The target was a bacterial protein, transcription regulator PadR N-terminal domain-containing protein.

Target sequence: MKKADKNLLSGSTTLLVLSLLSSGDKYGYEMIAELEARSDHTFTLKEGTLYPILHTLEKDGAVKSYEKEAPTGRMRKYYRITRKGLRLLDEKKEEWVEFTHTVNAILAGTSPALA

Starting nanobody, numbered sequentially along the chain: AVQLQASGGGFVQPGGSLRLSCAASGFTGAIIEDNWFRQAPGKEREFVSEIDVLIGDTYYADSVKGRFTISRDNSKNTVYLQMNSLRAEDTATYYCAKPVLDVRRSETYLYWGQGTQVTVSS

Modelled complex:
Amino acid sequence: MKKADKNLLSGSTTLLVLSLLSSGDKYGYEMIAELEARSDHTFTLKEGTLYPILHTLEKDGAVKSYEKEAPTGRMRKYYRITRKGLRLLDEKKEEWVEFTHTVNAILAGTSPALA
Amino acid sequence: AVQLQASGGGFVQPGGSLRLSCAASGFTGAIIEDNWFRQAPGKEREFVSEIDVLIGDTYYADSVKGRFTISRDNSKNTVYLQMNSLRAEDTATYYCAKPVLDVRRSETYLYWGQGTQVTVSS
Repeated sequence: MKKADKNLLSGSTTLLVLSLLSSGDKYGYEMIAELEARSDHTFTLKEGTLYPILHTLEKDGAVKSYEKEAPTGRMRKYYRITRKGLRLLDEKKEEWVEFTHTVNAILAGTSPALA
Repeated sequence: AVQLQASGGGFVQPGGSLRLSCAASGFTGAIIEDNWFRQAPGKEREFVSEIDVLIGDTYYADSVKGRFTISRDNSKNTVYLQMNSLRAEDTATYYCAKPVLDVRRSETYLYWGQGTQVTVSS
């Protein structure tokens, strides 16, 4: 598979952002670089997508932002996932599992089983 | 082995120009951004400029804004610093630095190059 369909990945972008932050606090460019690397360079999260998602997550209490010195010593805005954010991540993961089961059942010609 | 060396320094009169470069090789992680720092004798190392590798946004210390321009050649994995209107206060050893993501560990490590001397004197 040479590349992932961008539209399929963008439908799960909130899940992906929360997942990145579950492994530690990060600043925006760090998140962009990690997602691009994890997707084997097939998906580059744009600033115009990332920061509105972070804004919504912060408004909803799923992440917090704070200023911290990056390894270079420069002050940057870091994001931290909260306990509410971790619960939301678990919910988004479960929704994804249910979605994939439903799609697979339809493609196979059977009704989805109760989860 | 990781190799990161700044070059292009030299002796120049006030008002002159220099172009620094920093080529990188041997990295196995994802370079997040390119940075230039400088350190004058007896002083702390200070931030000069940054460019983001994927996005291309640029940042400058107030002391160099309007005089220095950072750029990157992605095909050569090389960052440049064009320094114009140089002043005696710009005399320092200039270093390139790169925060690099180790994807397996989800950790970022800072790598420093060896420096290149810039001397601005009349």

All structures and outcomes described here were computed, by predicting each complex and scoring its interface, and none was measured.

The first variant put Glu50Trp into CDR2 of the starting nanobody, which served as the template until something bettered it. Glu50 had formed salt bridges with the target's Arg74 and Arg76. Predicted binding was weaker, and the complex could not be modelled with confidence. A bulky, neutral indole probably left the arginines without their countercharge.

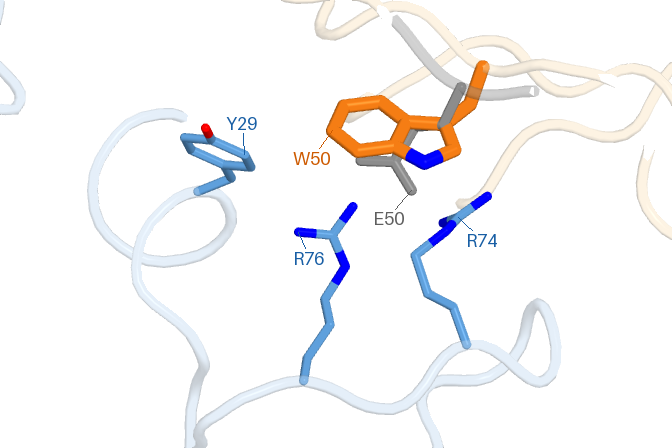
Glu50Trp is shown with target Tyr29, Arg74 and Arg76, the old side chain in gray, the new one in orange and the target's residues in blue. The close-ups each come from a single predicted structure, whose polar contacts are dashed; only those that persist from model to model count as bonds in the text.

In CDR3, Ser106Thr altered a serine that hydrogen-bonded to target Ser23 and Glu34. This variant came out behind in the prediction, with no reliable pose. Threonine kept the hydroxyl, so its extra methyl may have crowded the site or turned that hydroxyl away from its partners.

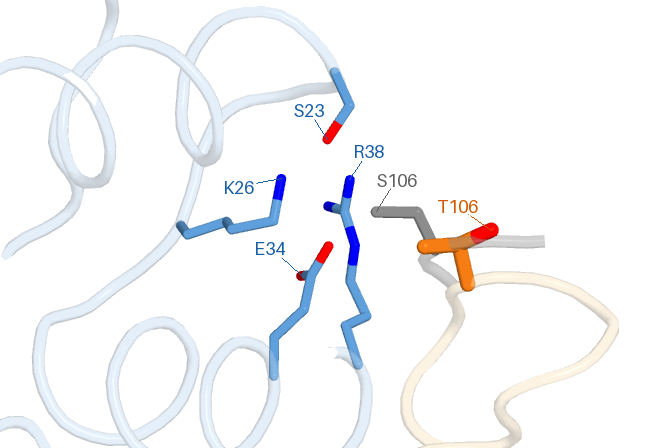
Ser106Thr is shown with target Ser23, Lys26, Glu34 and Arg38.

Ala30Pro changed a CDR1 residue that only grazed the target's Ala37. It was inferior by the score, and its placement was uncertain. So marginal a contact did not explain the loss, although proline may have restricted the loop's backbone.

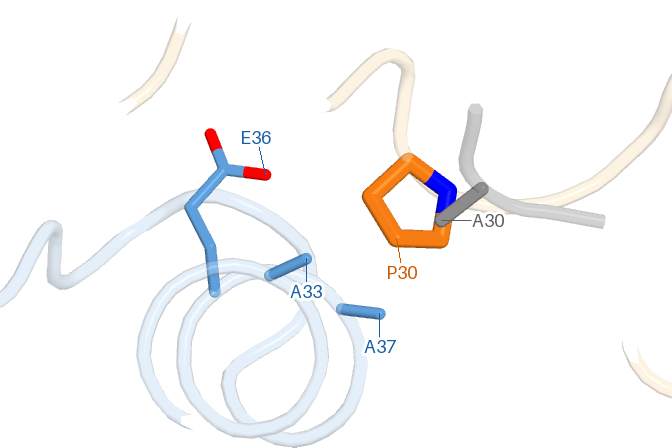
Ala30Pro is overlaid on the template's pose, beside target Ala33, Glu36 and Ala37.

Further along CDR1, Ile32Phe enlarged a side chain that rested against target Tyr29 and Glu30. The edit was predicted to be damaging. No dependable structure emerged, but a rigid ring plausibly fitted this spot less well than isoleucine.

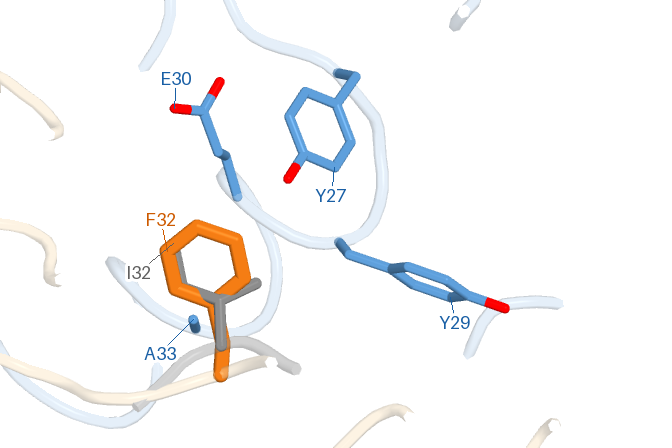
Ile32Phe appears with target Tyr27, Tyr29, Glu30 and Ala33.

Tyr59Trp replaced a CDR2 tyrosine that hydrogen-bonded to target Tyr29 and lay against both that ring and Arg74. The variant fell behind the template in the prediction. Its contacts could not be assigned, though the larger indole may have been hard to accommodate.

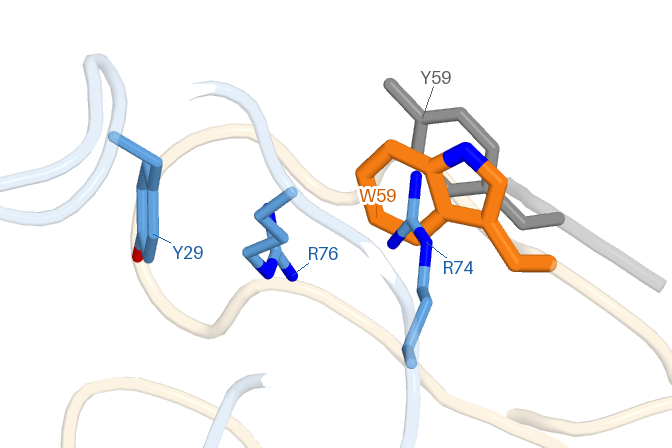
Tyr59Trp is drawn with target Tyr29, Arg74 and Arg76.

The next variant combined Ile55Pro in CDR2 with Ser106Asp in CDR3. Ile55 had touched the target's Tyr29, Ile32 and Glu47, while Ser106 bonded to its Ser23 and Glu34. Predicted binding was much weaker, with no trustworthy pose. Proline could have distorted CDR2, and aspartate could have been repelled by target Glu34, but this variant alone could not divide the blame.

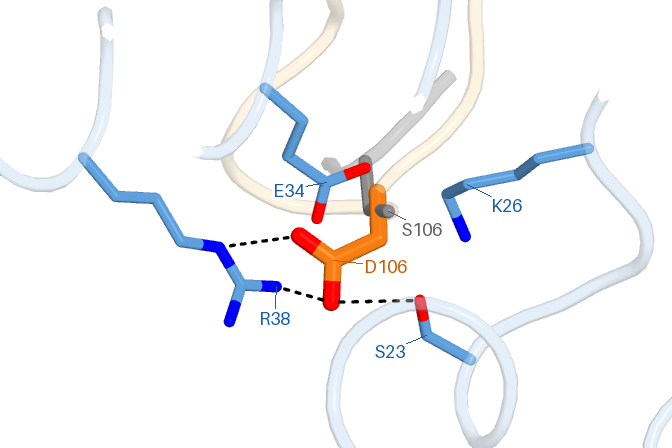
Ser106Asp is shown with target Ser23, Lys26, Glu34 and Arg38.

Asp57His was then paired with Ser106Thr. In CDR2, Asp57 hydrogen-bonded to target Tyr29 and sat near the like charge of Glu47; Ser106 still had its bonds to target Ser23 and Glu34. The pair was inferior by the score and could not be placed reliably. Since Ser106Thr had already lost alone, the effect of removing the charge at position 57 remained unknown.

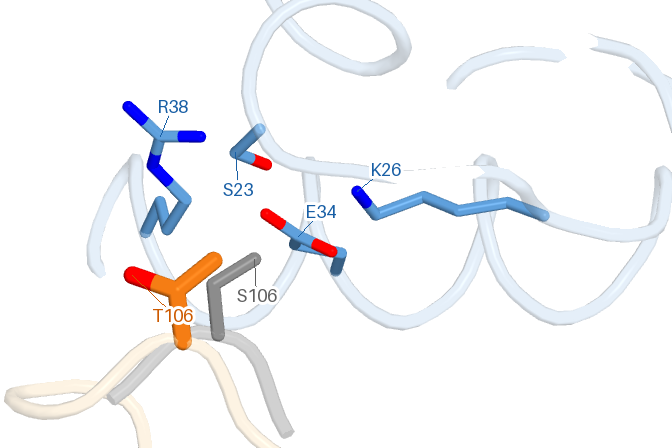
Ser106Thr, from the paired edits, appears with target Ser23, Lys26, Glu34 and Arg38.

Ile32Asp put a charge where the nanobody's isoleucine met target Tyr29 and Glu30. Predicted binding weakened, and the pose was unresolved. Aspartate probably gave up nonpolar contact while bringing a carboxylate close to that glutamate. Together with the phenylalanine result, this suggested a preference for a medium-sized aliphatic side chain.

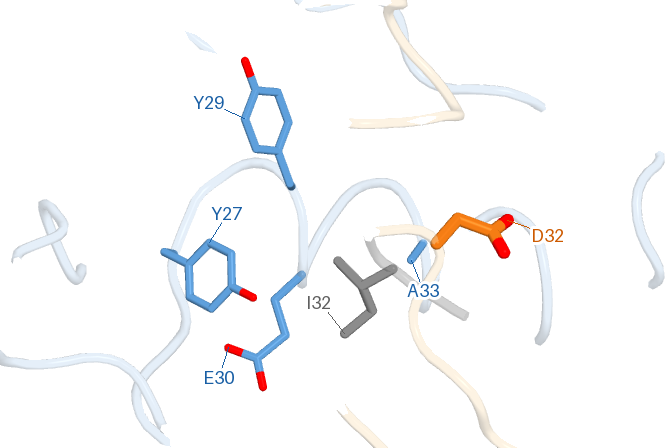
Ile32Asp is overlaid on the template's pose, beside target Tyr27, Tyr29, Glu30 and Ala33.

Ile55Pro was next made alone, removing the isoleucine that leaned on the target's Tyr29, Ile32 and Glu47. It came out behind in the prediction, without a convincing pose. Lost packing or a constrained backbone could have been responsible. The drop was smaller than with Ser106Asp alongside, implying that the aspartate had added a cost.

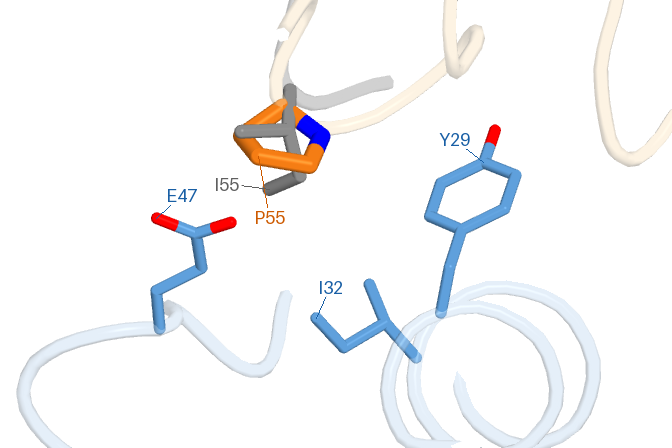
Ile55Pro is drawn with target Tyr29, Ile32 and Glu47.

Ser106Tyr substituted a phenol for the small hydroxyl group bonded to target Ser23 and Glu34. This was predicted to be damaging, and no clear binding mode emerged. With threonine, tyrosine and apparently aspartate all disfavored, the site seemed to need something small, polar and uncharged.

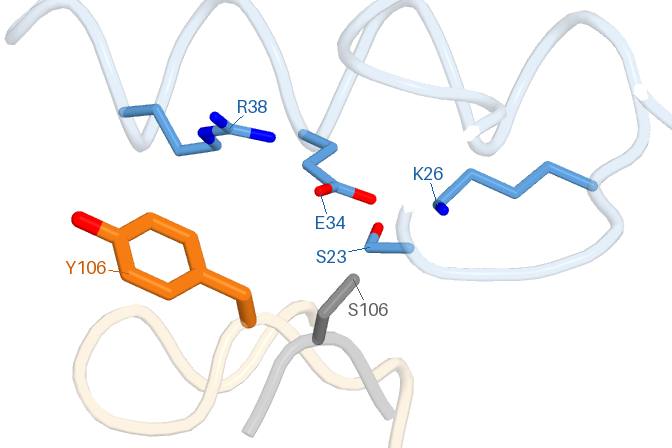
Ser106Tyr is shown with target Ser23, Lys26, Glu34 and Arg38.

Another variant joined Leu54Tyr in CDR2 to Thr108Val in CDR3. Leu54 had lain against the target's Ile32 and Glu36, and Thr108 had hydrogen-bonded to its Glu30. The pair came out ahead in the prediction and became the template. Tyr54 now covered target Ala33 and Glu36, while Val108 nestled against target Glu30 and Pro71. Better nonpolar packing probably outweighed the lost hydrogen bond, though neither edit could be credited separately here.

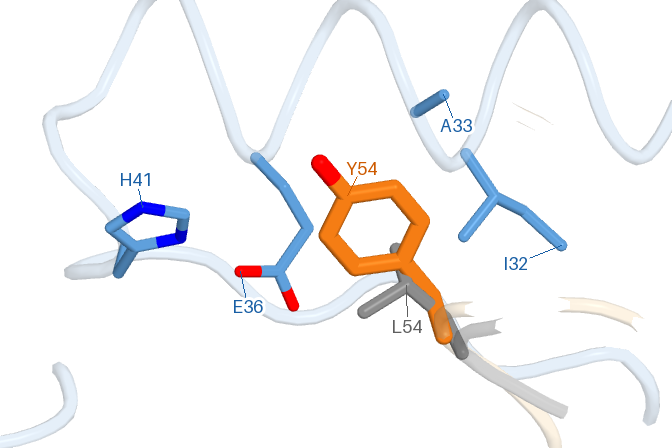
Leu54Tyr appears with target Ile32, Ala33, Glu36 and His41.

On this template, Asp52Leu changed a CDR2 aspartate that sat against target Tyr29. Predicted binding was far weaker, and the nanobody had no well-defined placement. Leucine can pack well against an aromatic ring, so the old contact offered little explanation; perhaps the loops, as arranged in this template, could not accommodate it.

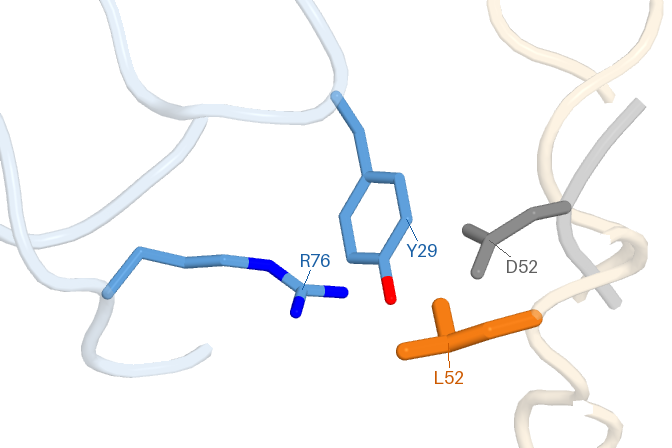
Asp52Leu is drawn with target Tyr29 and Arg76.

Tyr59Gly removed the whole side chain that touched and hydrogen-bonded to target Tyr29. The edit was predicted to be tolerated, scoring about level with the template, which was kept. Glycine made no consistent contact with the target. The tyrosine therefore seemed to contribute little here, and tryptophan's earlier loss more likely reflected excess bulk than a missing bond.

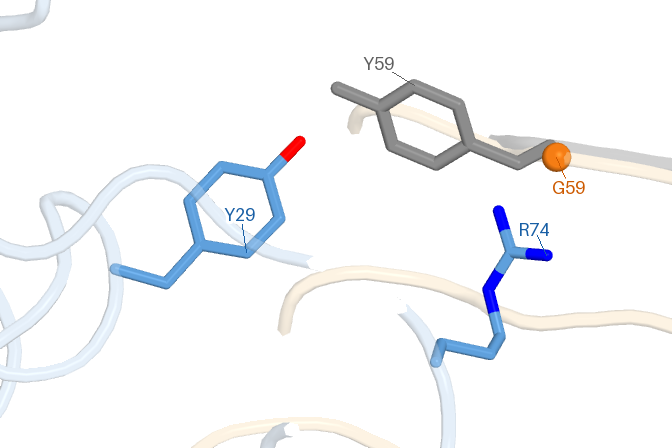
Tyr59Gly is shown with target Tyr29 and Arg74.

Near the start of CDR3, Pro99Val replaced a proline resting on target Thr72. The variant was superior by the score and was carried forward. Val99 itself only brushed target Tyr27 and Thr72, but contacts shifted elsewhere. Target Tyr29 gained hydrogen bonds from the backbones of nanobody Ile32 and Val53, plus packing from nanobody Glu33. Meanwhile, nanobody Ile32 left target Tyr27 and Glu30, and Ile55 left the target's Ile32. The benefit was probably indirect, with release of the proline constraint letting the neighboring loops settle around Tyr29.

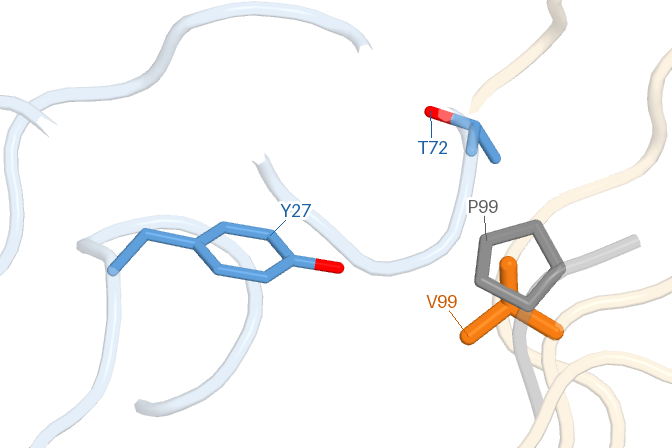
Pro99Val appears with target Tyr27 and Thr72.

Val53Phe in CDR2 and Val108Arg in CDR3 came together. Val53 had bonded through its backbone to target Tyr29, and Val108 had contacted target Glu30 and Pro71. The variant came out far behind in the prediction, with no credible pose. Phenylalanine may have displaced that backbone, or arginine may have been too long and polar for the patch by Pro71, despite the nearby glutamate.

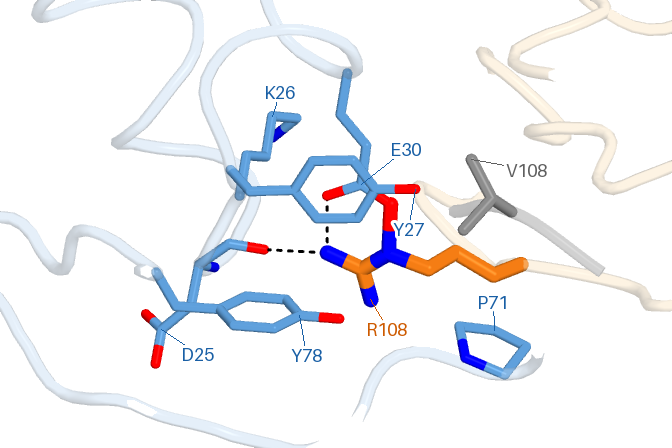
Val108Arg is drawn with target Asp25, Lys26, Tyr27, Glu30, Pro71 and Tyr78.

Val108Thr restored the original residue where valine lay against target Glu30 and Pro71. Predicted binding was weaker, so valine stayed. Threonine still touched Glu30 but neither regained its hydrogen bond nor packed against Pro71, and the backbone of nanobody Ser106 lost its bond to target Lys26. Because valine and threonine have nearly the same shape, this pointed to a preference for methyl over hydroxyl beside the proline ring.

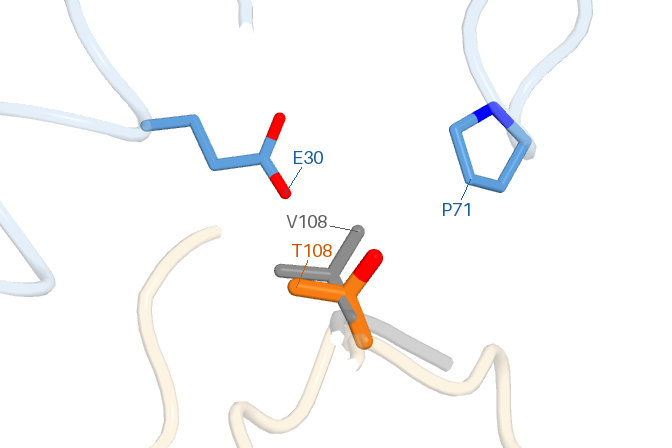
Val108Thr is shown with target Glu30 and Pro71.

Asp52Leu was made on the template that now carried Val99. Here Asp52 touched target Tyr29 and formed a salt bridge with Arg76. The edit was predicted to be advantageous and entered the template. Leu52 kept the Tyr29 contact without the salt bridge, and nanobody Glu33 gained packing against target Tyr27. Only Pro99Val separated this background from the one where leucine had lost heavily. The shift around Tyr29 had presumably made room for a nonpolar neighbor, while nanobody Glu33 and Glu50 still balanced the charge of Arg76.

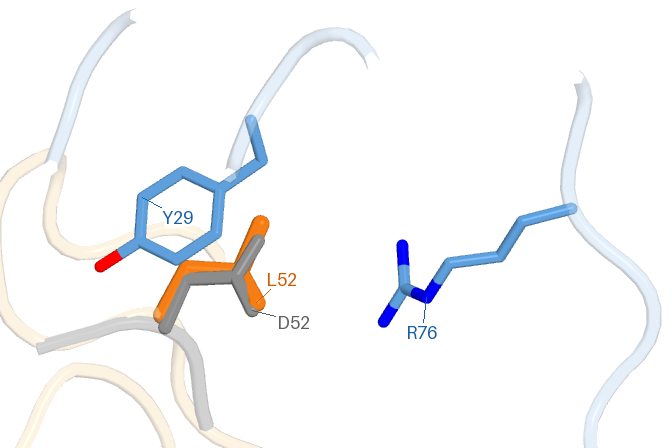
Asp52Leu, in the Val99 background, appears with target Tyr29 and Arg76.

Ile55Asn and Val108Ala altered an isoleucine lying on target Tyr29 and the valine next to target Glu30 and Pro71. By the score, the result was greatly inferior. Asn55 scarcely reached target Tyr29 and Glu47, Ala108 only skimmed the valine's former partners, and nanobody Val103 lost its packing against target Arg38. Reduced nonpolar surface was the likely cause, though each edit's share was unknown.

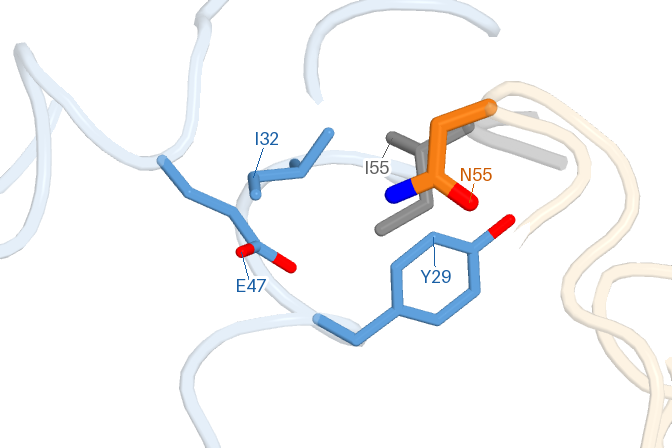
Ile55Asn is drawn with target Tyr29, Ile32 and Glu47.

Tyr54Val shortened a CDR2 residue that spread across target Tyr29, Ala33, Glu36, Ala37 and His41 and bonded to Tyr29 through its backbone. Predicted binding was essentially unchanged, and the template kept its tyrosine. Valine preserved the backbone bond and the packing against Tyr29, Ala33 and Glu36, suggesting that the further reach to Ala37 and His41 added little.

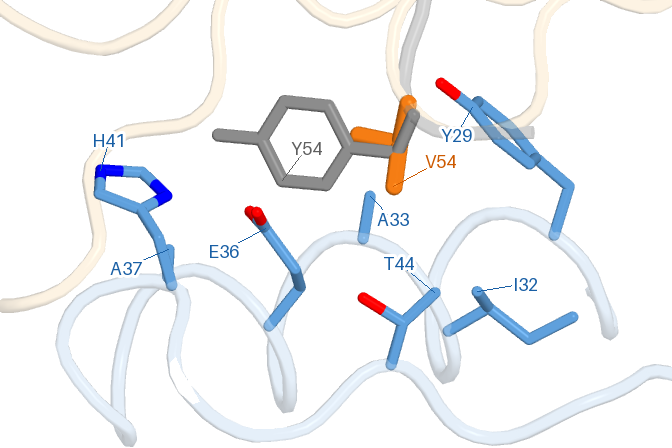
Tyr54Val is shown with target Tyr29, Ile32, Ala33, Glu36, Ala37, His41 and Thr44.

The best design overall carried Asp52Leu, Leu54Tyr, Pro99Val and Thr108Val. It came out far ahead of the starting nanobody in the prediction, and its interface was modelled with moderate confidence.

Final sequence: AVQLQASGGGFVQPGGSLRLSCAASGFTGAIIEDNWFRQAPGKEREFVSEILVYIGDTYYADSVKGRFTISRDNSKNTVYLQMNSLRAEDTATYYCAKVVLDVRRSEVYLYWGQGTQVTVSS

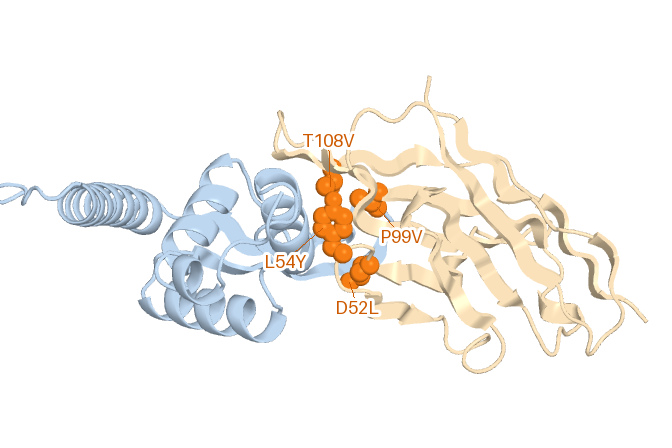
The whole final complex is shown with the target in pale blue, the nanobody in pale orange and the side chains that differ from the start as orange spheres.

The predictions favored a binder that enclosed target Tyr29, using backbone hydrogen bonds from nanobody positions 32, 53 and 54 and aliphatic packing from Ile32, Leu52 and Ile55. Leucine at 52 helped only once valine occupied 99. Around that center, they favored Glu50 facing target Arg74 and Arg76, a small neutral serine at 106 near target Lys26 and Glu34, and valine at 108 against target Glu30 and Pro71. Nanobody Glu33, Phe37, Phe47, Leu101, Val103 and Leu110 also made contacts but were never varied. Position 54 accepted tyrosine or valine, and 59 could do without a side chain. The predictions argued against larger aromatics at 32, 50, 59 and 106, proline at 30 or 55, acidic residues at 32 and probably 106, and a polar substitute for the valine at 108.